# A nanobody against a bacterial TRAM domain-containing protein

The surface our nanobody covers is a stretch of beta strand, with a helix and a proline-tryptophan loop nearby. It belongs to a bacterial TRAM domain-containing protein, and offers both nonpolar side chains and exposed backbone. Every structure here is computed, and every verdict on binding comes from a prediction rather than a measurement.

Here is the target: MLRAVPHSARHDLILTLKSTGLRESIRLVGQRIDAFAHLRKLMGQPIHTLTQGKENTVLGFDGPTVLVATAKAPWGEPVEVADVQAALDRLSAGEEVEVTVESLGHRSAFVGAMLAQVPGAVVSKTRPRKVRIA

And here is the starting nanobody: QVQLQESGGGLVQAGGSLRLSCAASGSTFSISNMGWYRQAPGKQREFVAISRPDGTFYAGSVKGRFTISRDNAKNTVYLQMNSLEPEDTAVYYCNVKDRGDNYWGQGTQVTVSA

Predicted complex (target, then binder):
């Protein structure tokens, strides 16, 4: 059974070769992006949502939630960091992630905007908006 | 670590004014989000006002009556409360969001008598 090769800096398939004479190749999956670290890096920056261009700003954290200011909620309303992490994991695995309530939940506009901030992310020009690593 | 000290609460008659202060230590005040919340007995804590590096914002119920301001040299934020109503009676809490961390003061009581 082959073991995984080291991760690479690119968007990668996991590459692993394993067995007594047959190898199954798993390309190295892209680096896991830690949602807390990603959100902390963006803290204080006005980030616009992909479909409607609404300003969202990360103000801080309250336990497992990130506090997100909008025009309607300038104090920052909670969004589960786990929801952002799940979306980042899909993106890192090579999925083209749709920015819809069905795909990302009721905070999809914010979550999608966070995906678009990942270095190398590309956003579709058509609707629904989609985010992938180039 | 950020430590917060609120002051300025008390008893005032309706129509009166109070000024709350919150001194923060251990914070880079100019980049912090600092605000005021309040909690009346039996109610959830509610937003009152926030001073962000990019502007100030108020709850609808206090807009025009309350003013938040900062003194960055003293690491202090203020809440000037004018035209007070009995419905403003609550414990007022200072809140700081600094470098991603969220801090609360212990609160100061404001009581507005009819």
């Amino acid at each position: 059974m082959l073991r995984a090769v080291p991760h690479s800096a690119r968007h990668d398939l996991i590459l692993t070769l394993k067995s007594t004479g047959l190898r199954e190749s798993i390309r190295l999956v892209g680096q896991r992006i830690d949602a807390f670290a990603h959100l902390r890096k963006l803290m204080g920056q006005p980030i616009h949502t992909l479909t409607q261009g609404k300003e969202n700003t990360v103000l801080g954290f309250d336990g497992p939630t990130v506090l997100v200011a909008t025009a309607k909620a300038p104090w920052g309303e909670p969004v589960e960091v786990a929801d952002v992490q799940a979306a980042l994991d899909r993106l890192s695995a090579g999925e083209e992630v749709e920015v819809t309530v069905e795909s990302l939940g009721h905070r999809s506009a914010f979550v999608g905007a966070m995906l678009a901030q990942v270095p190398g992310a590309v956003v579709s020009k058509t609707r629904p908006r989609k985010v992938r690593i180039a | 670590q950020v430590q917060l000290q609120e002051s300025g609460g008390g008893l005032v008659q309706a129509g009166g004014s109070l000024r709350l202060s919150c001194a923060a230590s251990g914070s880079t005040f100019s980049i912090s989000n600092m605000g005021w919340y309040r909690q009346a007995p039996g109610k959830q804590r509610e937003f009152v006002a926030i001073s962000r590096p990019d502007g100030t914002f108020y709850a609808g119920s206090v807009k025009g009556r309350f003013t938040i301001s900062r003194d960055n040299a003293k690491n202090t934020v203020y809440l000037q409360m004018n035209s007070l109503e009995p419905e403003d009676t609550a414990v007022y809490y200072c809140n700081v969001k600094d470098r991603g961390d969220n801090y609360w003061g212990q609160g100061t009581q404001v009581t507005v008598s009819a």

Numbering runs sequentially along each chain, with no antibody scheme. At the outset, the binder's CDR3 meets target Arg40, Leu59, Phe61 and Leu67, its CDR2 meets target Pro74, and its framework Phe47 rests on target Trp75. Each mutant is made from the best design so far, the parent.

## F57Y

We begin in CDR2, where the binder's Phe57 lies against target Pro74. Tyrosine gives a predicted loss, so we keep phenylalanine. The mutant has no reliable placement on the target, which leaves the cost of the added hydroxyl unexplained.

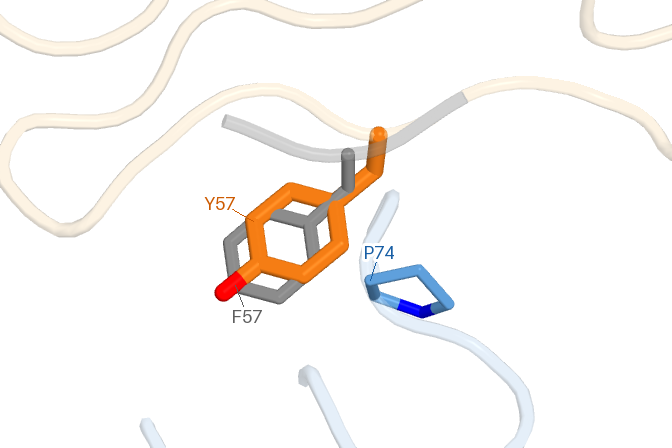
F57Y beside target Pro74, with the old side chain gray, the new one orange and the target blue. Only one of the repeated predictions is pictured each time, with dashes for its possible hydrogen bonds; only those that persist from model to model count as bonds in the text.

## R99L

In CDR3, Arg99 hydrogen-bonds through its backbone to target Arg40. With leucine here, the modelled interaction gets much stronger, and this mutant becomes the parent.

Leu99 nestles against target Arg40 and Met43, probably helping by supplying nonpolar surface and removing a positive charge near another. Elsewhere, binder Asn33 engages target Leu59 and binder Lys97 bonds to the backbone of target Trp75, while binder Gly100 loses its backbone bond to target Phe61.

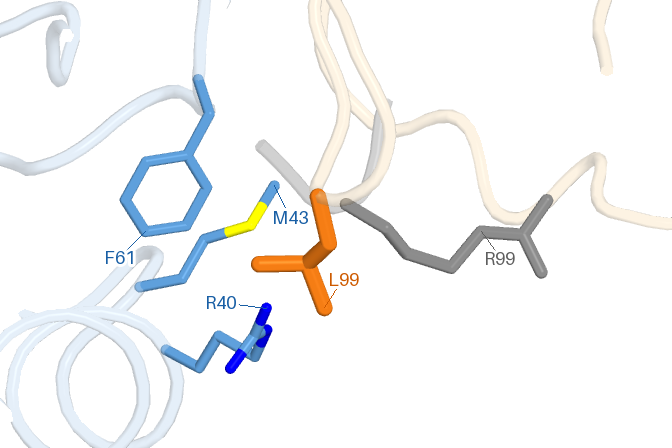
R99L with target Arg40, Met43 and Phe61, the old binder laid onto the new pose.

## D98W

Next door, Asp98 pairs backbone to backbone with target Phe61. Tryptophan is predicted to be very damaging, and we leave it behind. No dependable pose emerges; perhaps the bulky ring keeps the loop from lying along the strand.

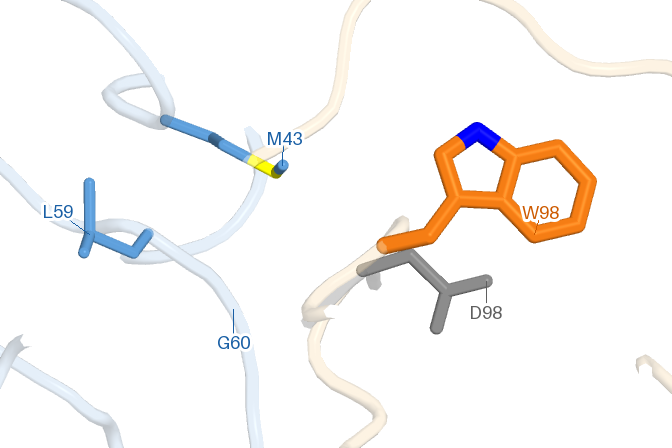
D98W laid onto the parent's pose, with target Met43, Leu59 and Gly60.

## N102T

Asn102, also in CDR3, shares a backbone bond with target Phe61, hydrogen-bonds to Asp62, and touches Asp62 and Leu67. Threonine is predicted to be tolerated, with essentially no change, so the parent stays. Thr102 adds a bond to the Phe61 backbone but gives up the Asp62 bond and the Leu67 contact, apparently an even trade.

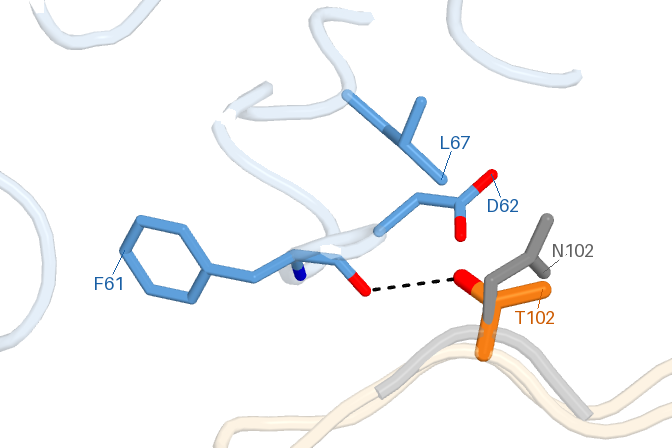
N102T with target Phe61, Asp62 and Leu67.

## K97I/L99E/G100V

Now we change three CDR3 residues together. Lys97 lies across target Leu59 and Leu67 and bonds to the Trp75 backbone, Leu99 touches target Arg40 and Met43, and Gly100 has no lasting contact. The mutant is a better predicted binder, and all three mutations carry forward.

Ile97 covers target Leu59, Gly60 and Leu67, Glu99 still touches Arg40 and Met43, and Val100 grazes Phe61. Isoleucine plausibly suits the leucine patch, and glutamate the positive arginine, but we cannot credit any one mutation.

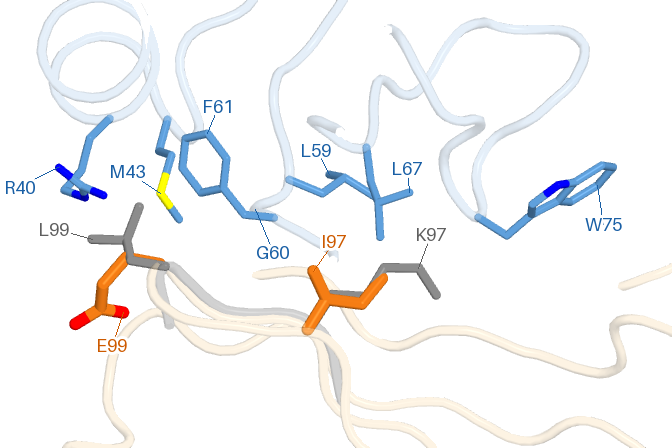
K97I and L99E with target Arg40, Met43, Leu59, Gly60, Phe61, Leu67 and Trp75.

## R52F

Back in CDR2, Arg52 leans on target Leu59 and hydrogen-bonds to the Pro74 backbone. Phenylalanine brings a large predicted loss, so arginine stays. The mutant cannot be placed with confidence. Its ring cannot donate that bond, and may also lack arginine's flexible reach.

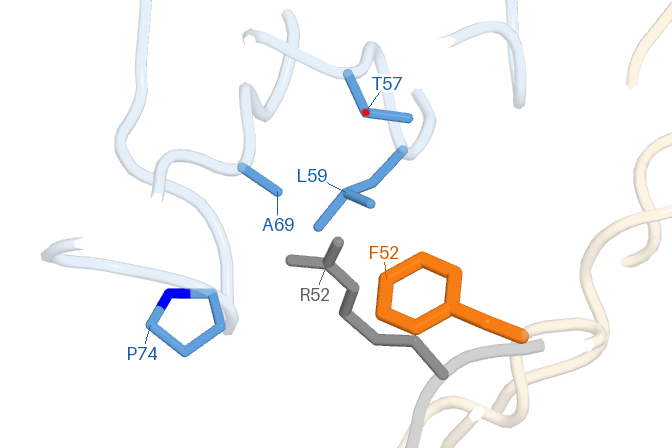
R52F with target Thr57, Leu59, Ala69 and Pro74.

## R52Y/D98Q/N102L

Here we replace Arg52, the partner of target Leu59 and Pro74, along with Asp98 and Asn102, which both bond to the backbone of target Phe61. Asn102 also meets target Asp62 and Leu67. This combination is expected to be a much weaker binder, and is dropped.

The pose shifts. Tyr52 still bonds to Pro74 and Leu102 to Phe61, but Gln98 has no steady partner. Binder Val100 gains contacts with target Arg40, Met43 and Phe61, while binder Asn33 leaves Leu59 and Ile97 leaves Gly60. The new contacts seem not to repay those lost, though no single mutation can be blamed.

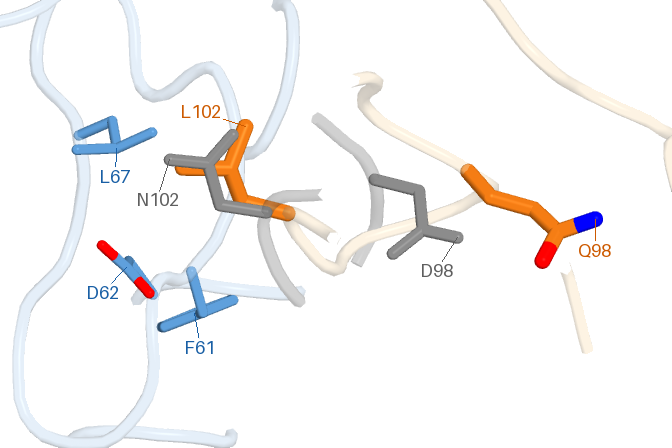
N102L and D98Q with target Phe61, Asp62 and Leu67.

## I97F/V100Y/D101E

These mutations all enlarge CDR3 side chains. Ile97 sits on target Leu59, Gly60 and Leu67, Val100 brushes Phe61, and Asp101 lies near the similarly charged Asp62. The modelled interaction gets far weaker, and the parent stands. Crowding is a possible cause, but without a credible pose we cannot say where.

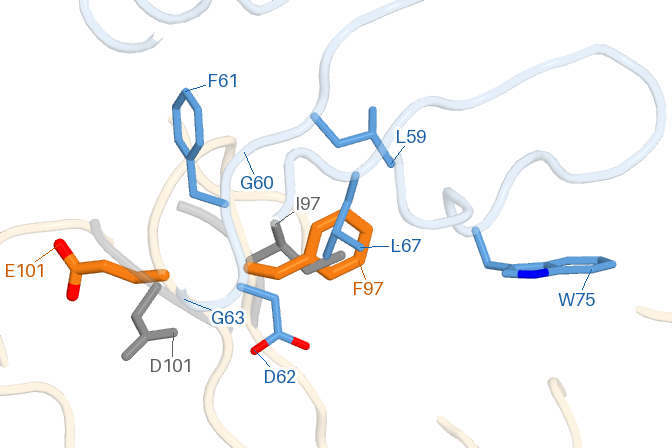
I97F and D101E laid onto the parent's pose, with target Leu59 through Gly63, Leu67 and Trp75.

## F57I

We return to Phe57, whose ring rests on target Pro74, and try isoleucine. The result is a much poorer predicted binder, which we set aside. Its placement is uncertain, but a branched side chain may be a poor substitute for a flat face against proline.

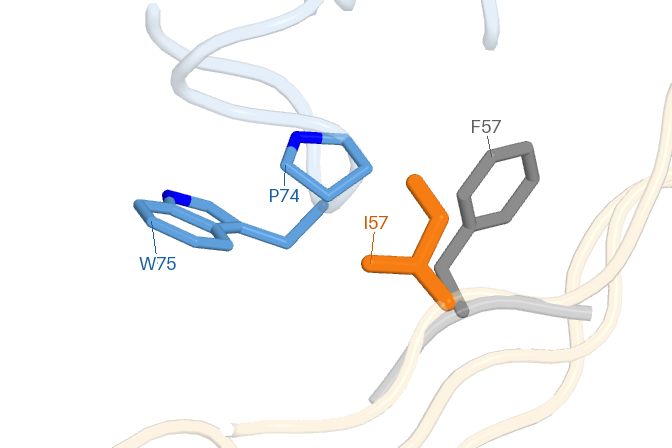
F57I laid onto the parent's pose, with target Pro74 and Trp75.

## N102T again

Asn102 still contacts target Phe61, Asp62 and Leu67, but the parent now carries K97I/L99E/G100V. This time threonine is predicted to be advantageous, and it joins the parent.

Thr102 makes the same trade as before, bonding further to the Phe61 backbone while still touching Asp62. In addition, the backbone of binder Glu99 gains a bond to target Arg40. The altered neighbors may let threonine settle the loop more favorably.

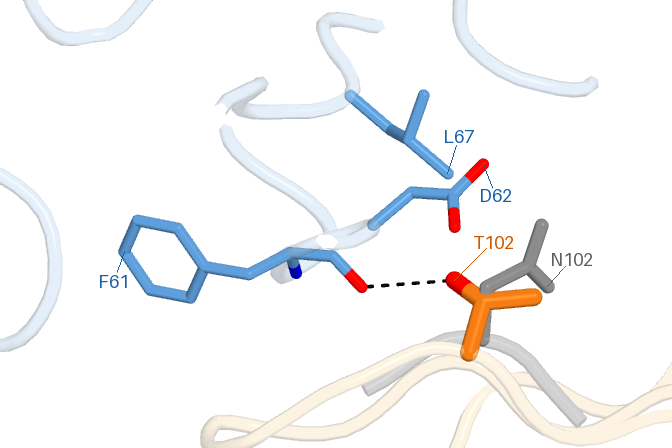
N102T with target Phe61, Asp62 and Leu67.

## N33F

Over in CDR1, Asn33 touches target Leu59 and hydrogen-bonds to its backbone. The predicted loss with phenylalanine is large, so we retain asparagine. No convincing pose is found, possibly because the ring is too big for this spot and cannot supply the bond.

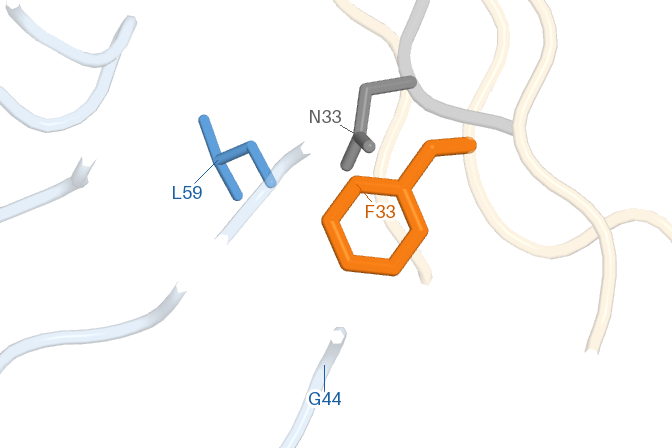
N33F with target Gly44 and Leu59.

## F57D/I97L/D101I

This mutant spans CDR2 and CDR3. Phe57 contacts target Pro74, Ile97 covers the target's leucine patch, and Asp101, still near target Asp62, now bonds to the Gly63 backbone. Together the mutations are predicted to be severely damaging, and none is kept. There is no trustworthy pose. Earlier mutants make the loss of Phe57 a suspect, but the effects cannot be separated.

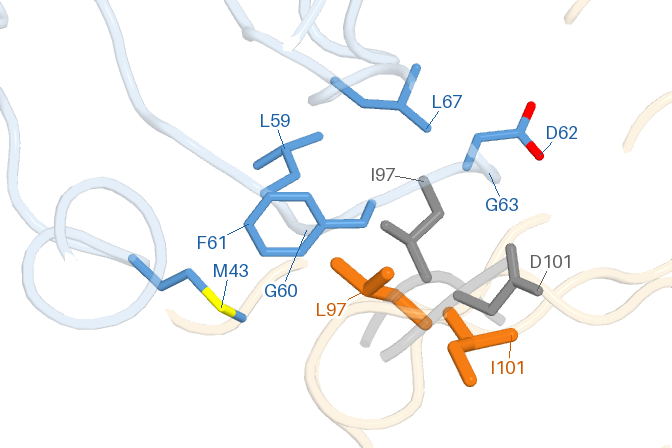
I97L and D101I laid onto the parent's pose, with target Met43, Leu59 through Gly63, and Leu67.

## T102E

The binder's Thr102 bonds to the backbone of target Phe61 and sits against Asp62. With glutamate, we expect a far weaker binder, so threonine remains. The pose is unresolved, but a longer, negative side chain would probably be repelled by Asp62, and it lacks threonine's hydroxyl.

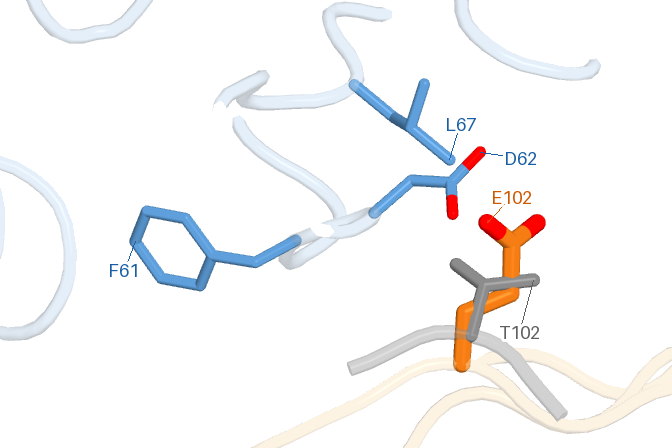
T102E laid onto the parent's pose, with target Phe61, Asp62 and Leu67.

## D98N

Asp98 meets target Phe61 through its backbone, and asparagine removes its charge while keeping its size. Predicted binding is about the same, and the parent is unchanged. The backbone bond survives, suggesting that this charge matters little.

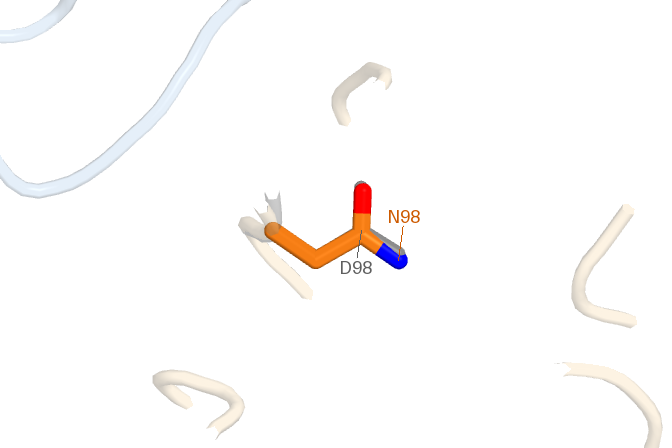
D98N, with no target residue near enough to be drawn.

## F57L

Now leucine takes the place of the binder's Phe57 against target Pro74. The modelled interaction becomes much weaker, and we keep phenylalanine. Leu57 still touches Pro74, so the contacts alone do not explain the loss. An aromatic face may simply fit proline better.

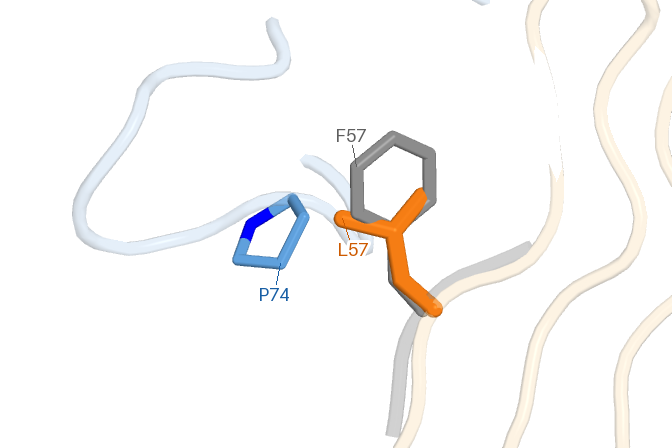
F57L beside target Pro74.

## What this target wants

The best design carries K97I/R99E/G100V/N102T and is a far better predicted binder than the start.

Here is its sequence: QVQLQESGGGLVQAGGSLRLSCAASGSTFSISNMGWYRQAPGKQREFVAISRPDGTFYAGSVKGRFTISRDNAKNTVYLQMNSLEPEDTAVYYCNVIDEVDTYWGQGTQVTVSA

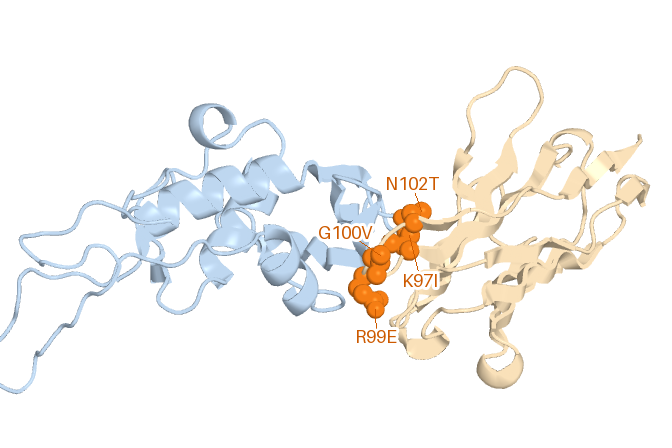
The whole final complex, with the target pale blue, the binder pale orange and side chains that differ from the start as orange spheres.

The predictions favor a CDR3 that bonds to the backbone of target Phe61 from binder positions 98 and 102. Aspartate or asparagine serves at 98, and threonine is preferred at 102 in the final loop. They also favor Ile97 on target Leu59 and Leu67, and leucine or glutamate at 99 against target Arg40 and Met43, although Ile97, Glu99 and Val100 are supported only as a group.

Around that loop, the favored binder keeps Asn33 on target Leu59, Arg52 reaching the Pro74 backbone, and Phe57 against the proline ring. Its Phe47 and Ile50 cover target Trp75, though neither is varied here.

The predictions argue against arginine at binder position 99, glutamate at 102, and bulky rings at 33, 52 or 98. At 57, even tyrosine, isoleucine and leucine are expected to weaken binding.